User: The target is a DUF4440 domain-containing protein from Actinomycetes. Where does this minibinder sit on it?

Target sequence: MKLTDPLDIARGFLEAWNDQDPDALAALFTDDADFVNVVGLWWEDRPSIRRAHARGFRVMFGGSEMTLERTKVRRLGADAAVVHALWSMTGQVDPAGSPVGDRSGVLSFVVERQPDGGWLAVAAHNTDRFPAAETLVAEPSGQLEPTSYVPRAERNDA

Starting binder: SGETPEEQAARQTAIVARIADLTQELNDALLILDDKVQKGESGSPEAKKAMKKMKKLIPQLREAQAQLINNDTAKKAVDSAVAQALKVLSEA

This is the structural model for those sequences.
């Protein structure tokens, strides 16, 4: 599979996702590409990227749909680029098959021109958005919590 | 206990980090085994190696889980990860 423009990585990824096609998705990456998912699992080659998405499509994402909300491309000379893709997703189910809520996030890709002139991702990193948060804290227990720089006493909450 | 709050927090952070590391290793092995199961290749050397690795990691996750204090989210995440691993093992 051959992408002709760096921006095509974002569209190609969402098309493969919406087709639930792990082979098409993995084909967007180089053989030794890195992929970090929303919880920090790190897959370090194309076969692992394929296997992870194949399982996800089978268990939770088989009825899901990703929508591309915004992109940004930054060229790093003639042969490399960074592509950011703001996505939203509906139709995820939990492992029991019950509907769960919608999500949004940002995928960042690093893409590199290949010897044949096509583009492939050498890296991707996915991050869910937390709409009311500015950062995370680790509680004394080690549990990660989304939080805000505004002290709790100054926020309108319980 | 004789732990200061700072010492307890540091130990809990280390336990969570270890759970994250073990979860990565378990996911790597689980994905290999799951792929082989879906292809009808549960008897392959790769599947057997993945199964052995998963069986070794599960008790290590349980040991780390038992050391968590006031972290129900992490405890439930370990329960879920172990349940997923046991299910794939049973399908092999």

Advisor: Its first helix lies across the target's Leu41, Trp42 and Trp43 and a helical patch carrying Arg50, Arg51, Arg55 and Arg58. That helix and a binder loop also meet the target's Pro140 to Gln143. All structures and outcomes here are computed, not measured.

User: What does Ala9→Ile + Leu30→Lys + Ile32→Leu do?

Advisor: Predicted affinity falls sharply. The mutant has no reliable pose, so explanations are tentative. Isoleucine may crowd target Pro140, where Ala9 rests, and lysine may repel target Arg55, which Leu30 lies against.

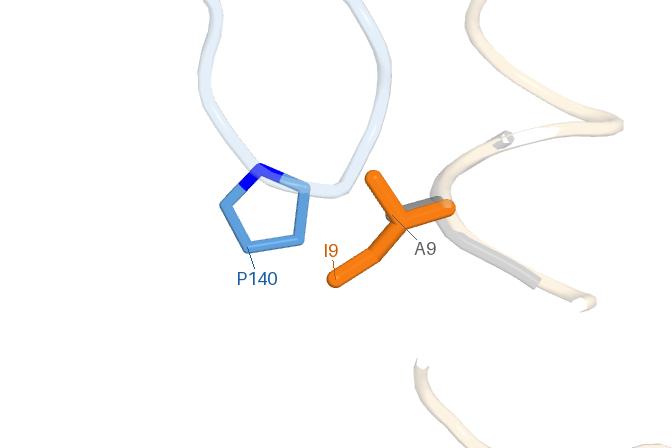
Ala9→Ile overlaid on the earlier pose by target Pro140, with the old side chain gray, the new orange and target residues blue. Dashes in these pictures mark polar contacts in a single prediction; the text follows the consensus of the predictions, so the two can differ.

User: And Leu31→Asp + Lys49→Glu + Ile69→Glu?

Advisor: This outperforms the start in silico and becomes the working design. Asp31 gives up leucine's contact with target Trp43 but stays against Arg51 and Ala52 and forms a salt bridge with Arg55. Binder Ile32 settles onto target Arg51, while Asn27 loses its hydrogen bond to Trp43. The bridge is a plausible cause, though both glutamates, despite little target contact, also make the binder more negative.

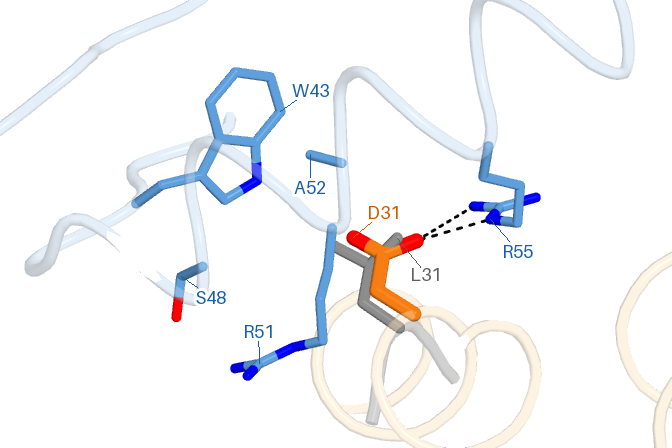
Leu31→Asp with target Trp43, Arg51, Ala52 and Arg55.

User: What about Gln24→Trp + Asp31→Phe + Glu69→Gln?

Advisor: It underperforms badly in silico. Gln24 nestles against target Leu41 and Trp42 and hydrogen-bonds to the Trp42 backbone, whereas tryptophan only grazes them. Phe31 touches target Leu41 and Arg55 but cannot form a salt bridge. Two polar anchors disappear together.

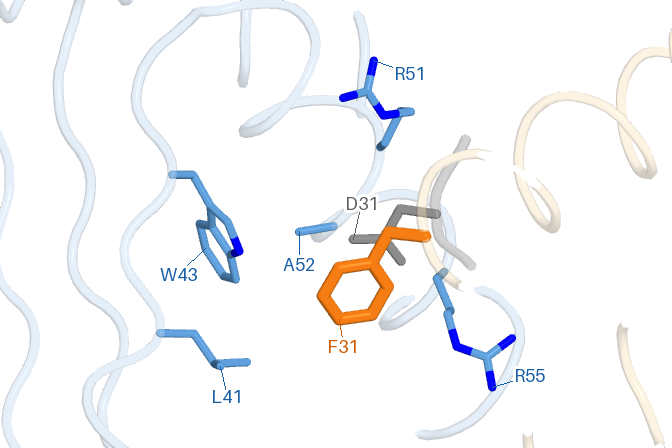
Asp31→Phe with target Leu41, Arg51 and Arg55.

User: How does Ile32→Gln + Asp35→Asn + Asn71→Ser fare?

Advisor: It is expected to hurt greatly, and no dependable pose emerges. Neutralizing Asp35 would remove its salt bridge with target Arg50. The other substitutions may disturb contacts with target Arg51 and Gln143.

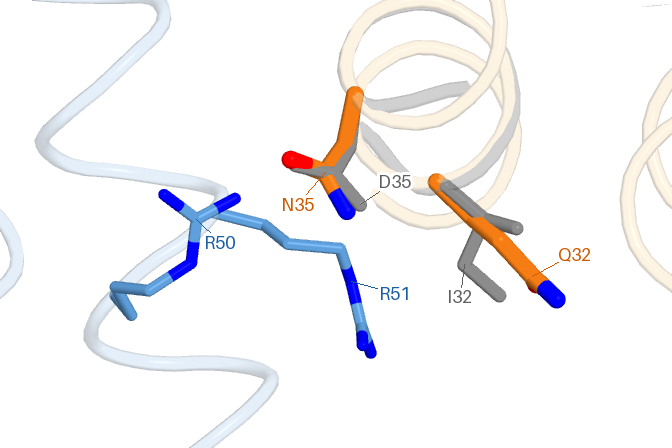
Asp35→Asn and Ile32→Gln overlaid on the earlier pose by target Arg50 and Arg51.

User: And Thr13→Ser + Asn27→Phe + Ser90→Ala?

Advisor: Predicted affinity rises, and all three enter the working design. Asn27 only brushes target Leu41, while phenylalanine lays its ring against that hydrophobic side chain. Ser13 and Ala90 make no lasting target contact, so Phe27 is the likeliest contributor, though it is not tested alone.

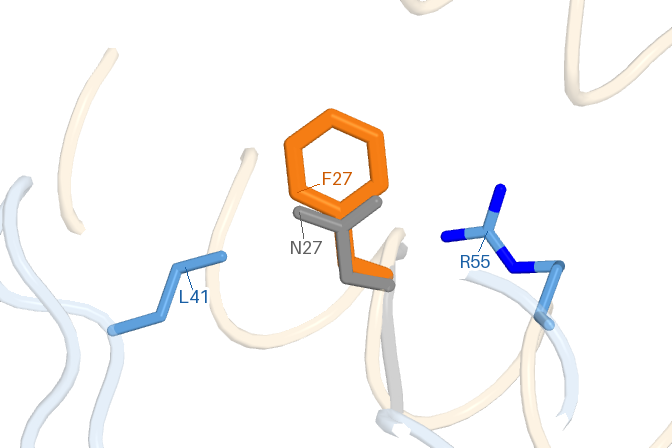
Asn27→Phe with target Leu41 and Arg55.

User: What follows from Gln24→Glu + Asp28→Ala + Asn71→Asp?

Advisor: A steep drop in predicted affinity. Glu24 keeps target Leu41 but loses Trp42, and Asp71 loses both Gln143 and the hydrogen bond to the target's Ser141 backbone. Amides can donate hydrogen bonds where carboxylates cannot, which may explain both losses. Ala28 sheds only a faint contact with target Trp43.

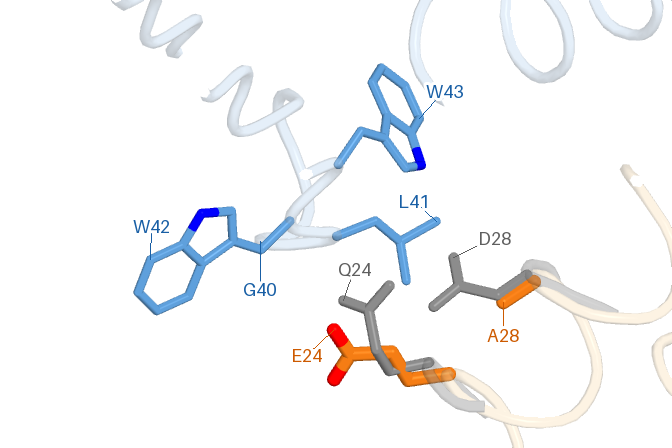
Gln24→Glu and Asp28→Ala with target Leu41, Trp42 and Trp43.

User: What about Phe27→Lys + Leu30→Ile + Asn70→Gly?

Advisor: This underperforms the working design in silico. Lys27 still reaches target Leu41 but brings positive charge close to Arg55, probably a penalty. Gly70 loses the backbone hydrogen bond to target Ser141, while Ile30 preserves the Arg55 contact.

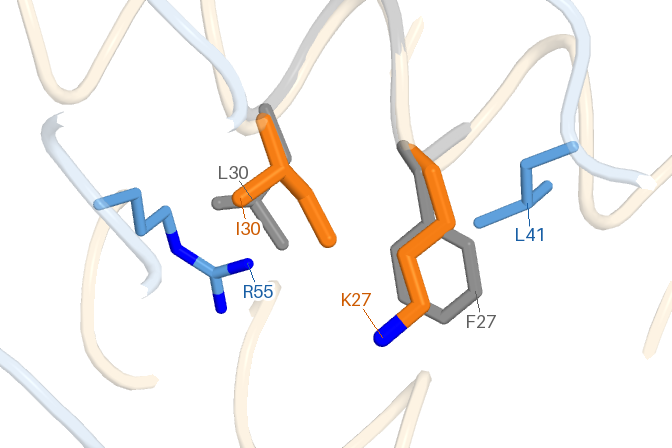
Phe27→Lys and Leu30→Ile with target Leu41 and Arg55.

User: And Phe27→Leu + Asp28→Thr + Asp35→Ile?

Advisor: Predicted affinity falls a long way. Leu27 still covers target Leu41, and Thr28 loses little. The clearer suspect is Ile35, which rests on target Arg51 but has no charge to pair with Arg50.

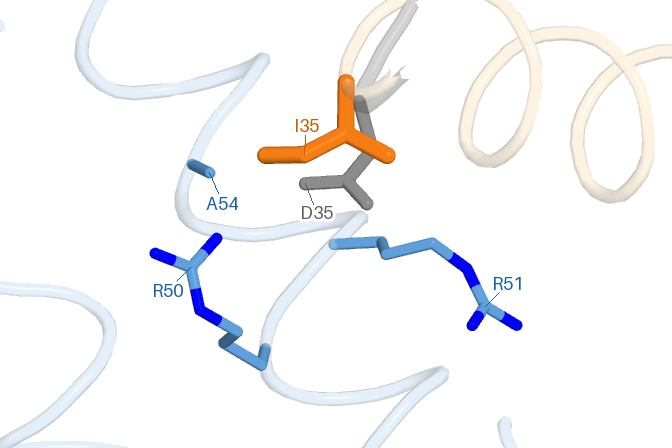
Asp35→Ile with target Arg50, Arg51 and Ala54.

User: How about Ala9→Phe + Gln24→Asn + Asp34→Ser?

Advisor: These are expected to hurt considerably. Asn24, one carbon shorter than glutamine, no longer reaches the target's Trp42 backbone. Ser34 trades a salt bridge with target Arg58 for a hydrogen bond. Phe9 leaves target Pro140, and neighboring contacts along Ser141 to Gln143 go too.

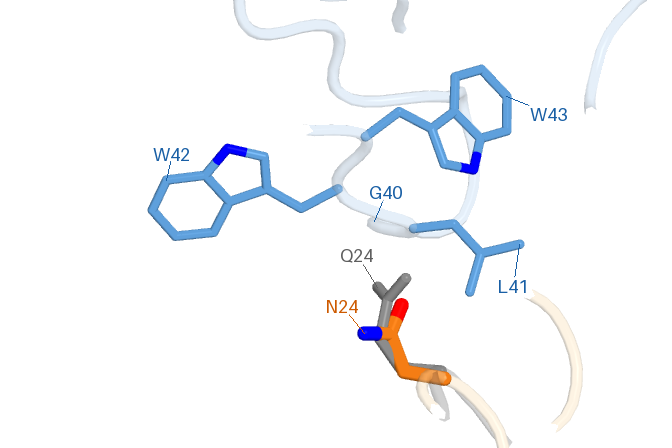
Gln24→Asn with target Leu41, Trp42 and Trp43.

User: What does Asp35→Glu + Glu69→Trp + Asn71→Gln do?

Advisor: It heavily underperforms in silico. Glu35 retains the bridge to target Arg50, suggesting trouble elsewhere. Trp69 finds no stable partner, and the longer Gln71 loses asparagine's hydrogen bond to target Ser141. Binder Asp72 and Thr73 now pair with the Ser141 backbone, but Ala9, Gln12 and Val16 lose their hold on that stretch.

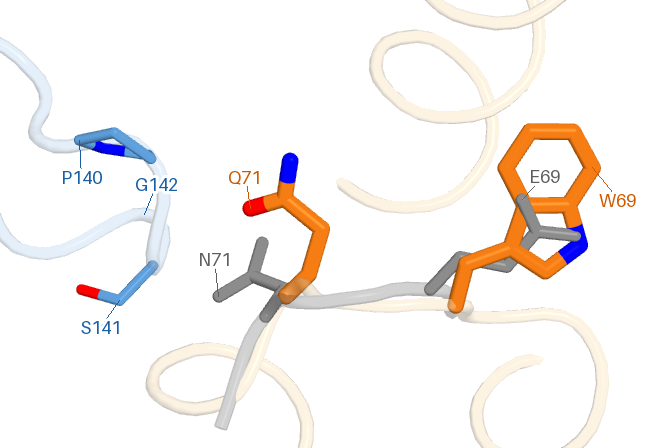
Asn71→Gln and Glu69→Trp by target Pro140, Ser141 and Gly142, with the old binder overlaid on the new pose.

User: And Val16→Ile + Gln24→Arg + Gln38→Ala?

Advisor: Predicted affinity drops markedly. Arg24 loses the hydrogen bond to target Trp42 and merely skims Leu41. Ile16 and Ala38 loosen contacts with target Gly142 and Arg58, respectively, so all three could contribute.

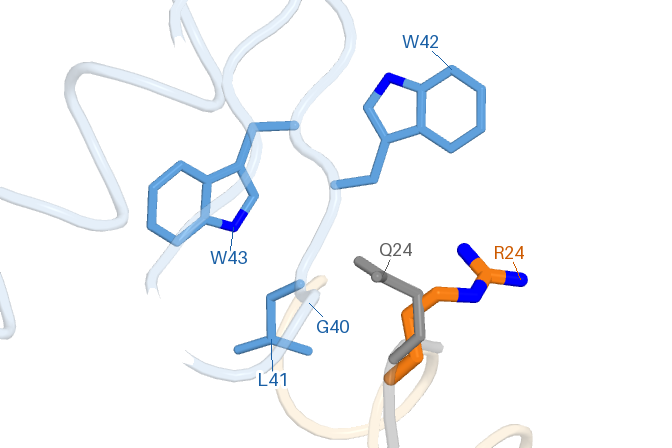
Gln24→Arg with target Leu41, Trp42 and Trp43.

User: What about Asp35→Trp + Thr73→Gln + Gln84→Leu?

Advisor: The combination is expected to hurt. Trp35 lies on target Arg51 but forfeits the Arg50 bridge. Gln73 keeps a hold on target Gln143 and adds a hydrogen bond to the Leu144 backbone, apparently too little to compensate. Binder position 84 stays peripheral.

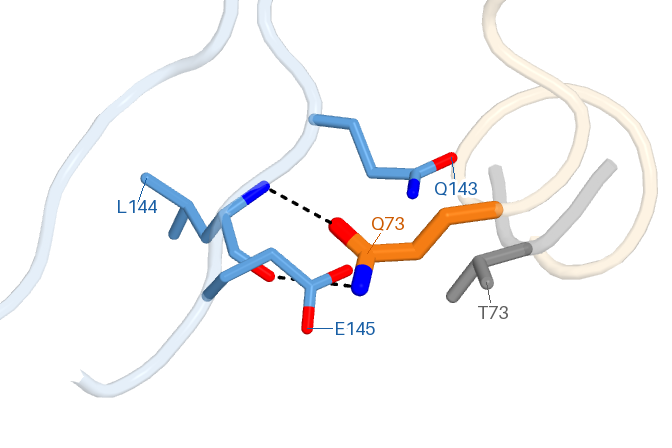
Thr73→Gln with target Gln143, Leu144 and Glu145.

User: And Leu30→Ile + Asp31→Gln + Glu69→Gln?

Advisor: Predicted affinity falls. Gln31 still meets target Arg51 and Ala52 but lacks the Arg55 salt bridge, although binder Gln84 gains a hydrogen bond to that arginine. Contacts at binder positions 30 and 69 are unchanged, which points to the lost charge.

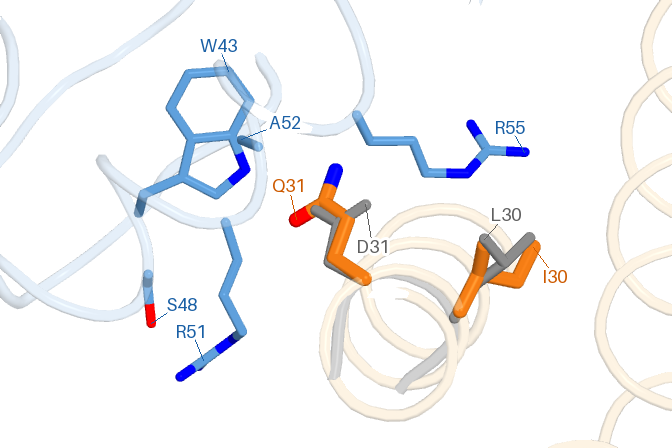
Asp31→Gln and Leu30→Ile with target Arg51, Ala52 and Arg55.

User: How does Ala9→Met + Gln12→Tyr + Gln38→Asn compare?

Advisor: It underperforms in silico. Met9 leaves target Pro140, Tyr12 only brushes the Ser141 that glutamine rests on, and binder Val16 and Asn71 lose contacts nearby. Bulkier side chains may displace this target loop. The shorter Asn38 scarcely reaches target Arg58.

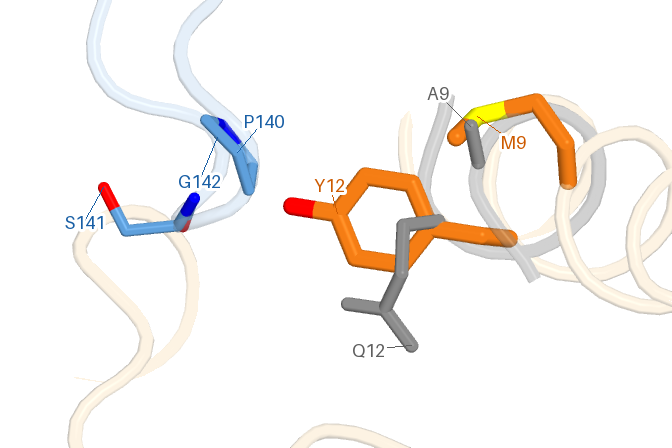
Gln12→Tyr and Ala9→Met with target Pro140, Ser141 and Gly142.

User: What about Ala9→Val + Asp28→Ala + Glu69→Lys?

Advisor: Predicted affinity is essentially unchanged, and the working design stays. Valine still fits against target Pro140. Binder positions 28 and 69 hardly engage the target, which may be why removing one charge and reversing another is tolerated here.

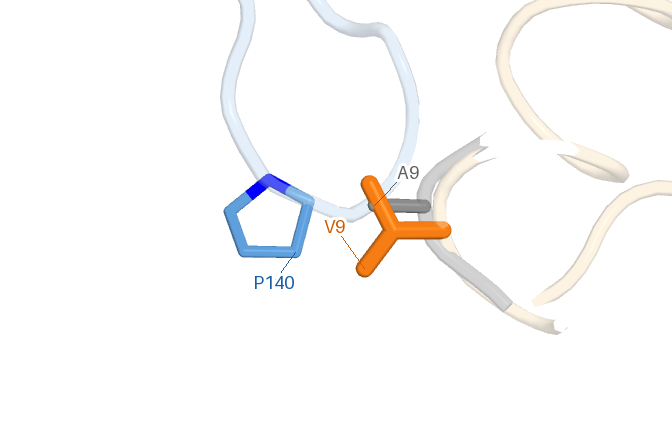
Ala9→Val with target Pro140.

User: And Gln24→Met + Asp31→Leu + Ile32→Leu?

Advisor: These are expected to hurt a great deal. Met24 resembles glutamine in length but loses the hydrogen bond to target Trp42. Leu31 gives up the Arg55 bridge, though binder Asp34 picks one up, and Leu32 stays on target Arg51. The first helix also releases target Pro140 to Gly142.

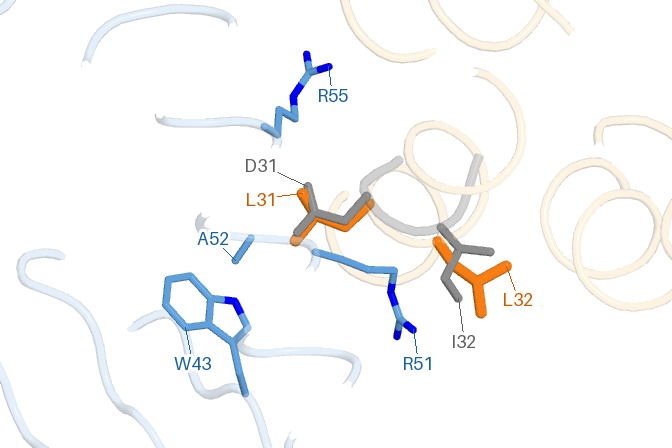
Asp31→Leu and Ile32→Leu with target Arg51, Ala52 and Arg55.

User: What does Gln12→His + Leu30→Tyr + Lys39→Glu do?

Advisor: It underperforms by a wide margin in silico. His12 only grazes target Ser141, binder Ala9 and Val16 lose their neighboring contacts, and Gln24 loses its packing against target Trp42. Tyr30 keeps target Arg55, and Glu39 hardly reaches Arg50. A ring at position 12 may again fit poorly.

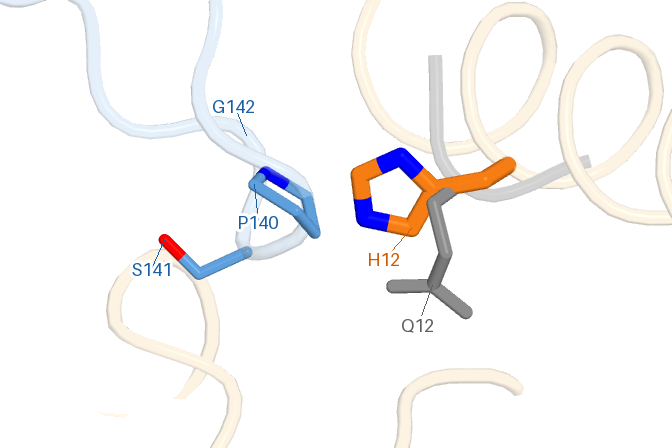
Gln12→His with target Pro140, Ser141 and Gly142.

User: Which design is best overall?

Advisor: The working design carrying Leu31→Asp + Lys49→Glu + Ile69→Glu and Thr13→Ser + Asn27→Phe + Ser90→Ala. It far outperforms the start in silico, with a confidently predicted interface.

Final binder: SGETPEEQAARQSAIVARIADLTQELFDALDILDDKVQKGESGSPEAKEAMKKMKKLIPQLREAQAQLENNDTAKKAVDSAVAQALKVLAEA

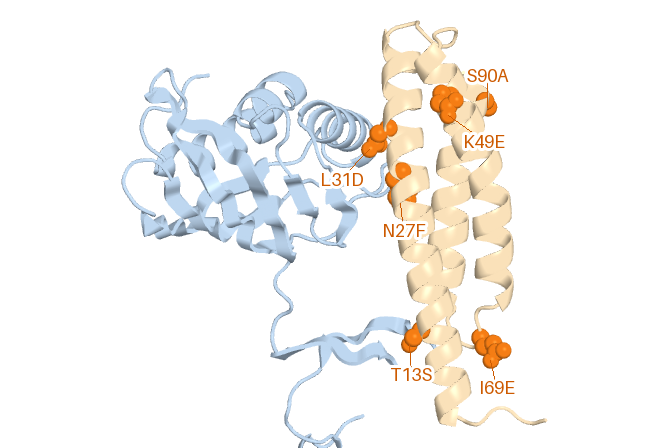
The final complex, with the target pale blue, the binder pale orange and side chains that differ from the start as orange spheres.

User: What does this target want from a binder?

Advisor: The predictions favor acidic residues at binder positions 31, 34 and 35, facing target Arg55, Arg58 and Arg50. They favor glutamine at 24 for the target's Trp42 backbone, phenylalanine at 27 against Leu41, and aliphatic side chains at 30 and 32 along Arg55 and Arg51. Against target Pro140 to Gln143, they favor alanine or valine at 9, along with binder Gln12, Val16, Asn70 and Asn71.

They disfavor lysine at 27 or 30, neutralizing those three acids, bulk at 9 or 12, and replacing Gln24 or Asn71. Because every mutant combines substitutions, each preference remains an inference.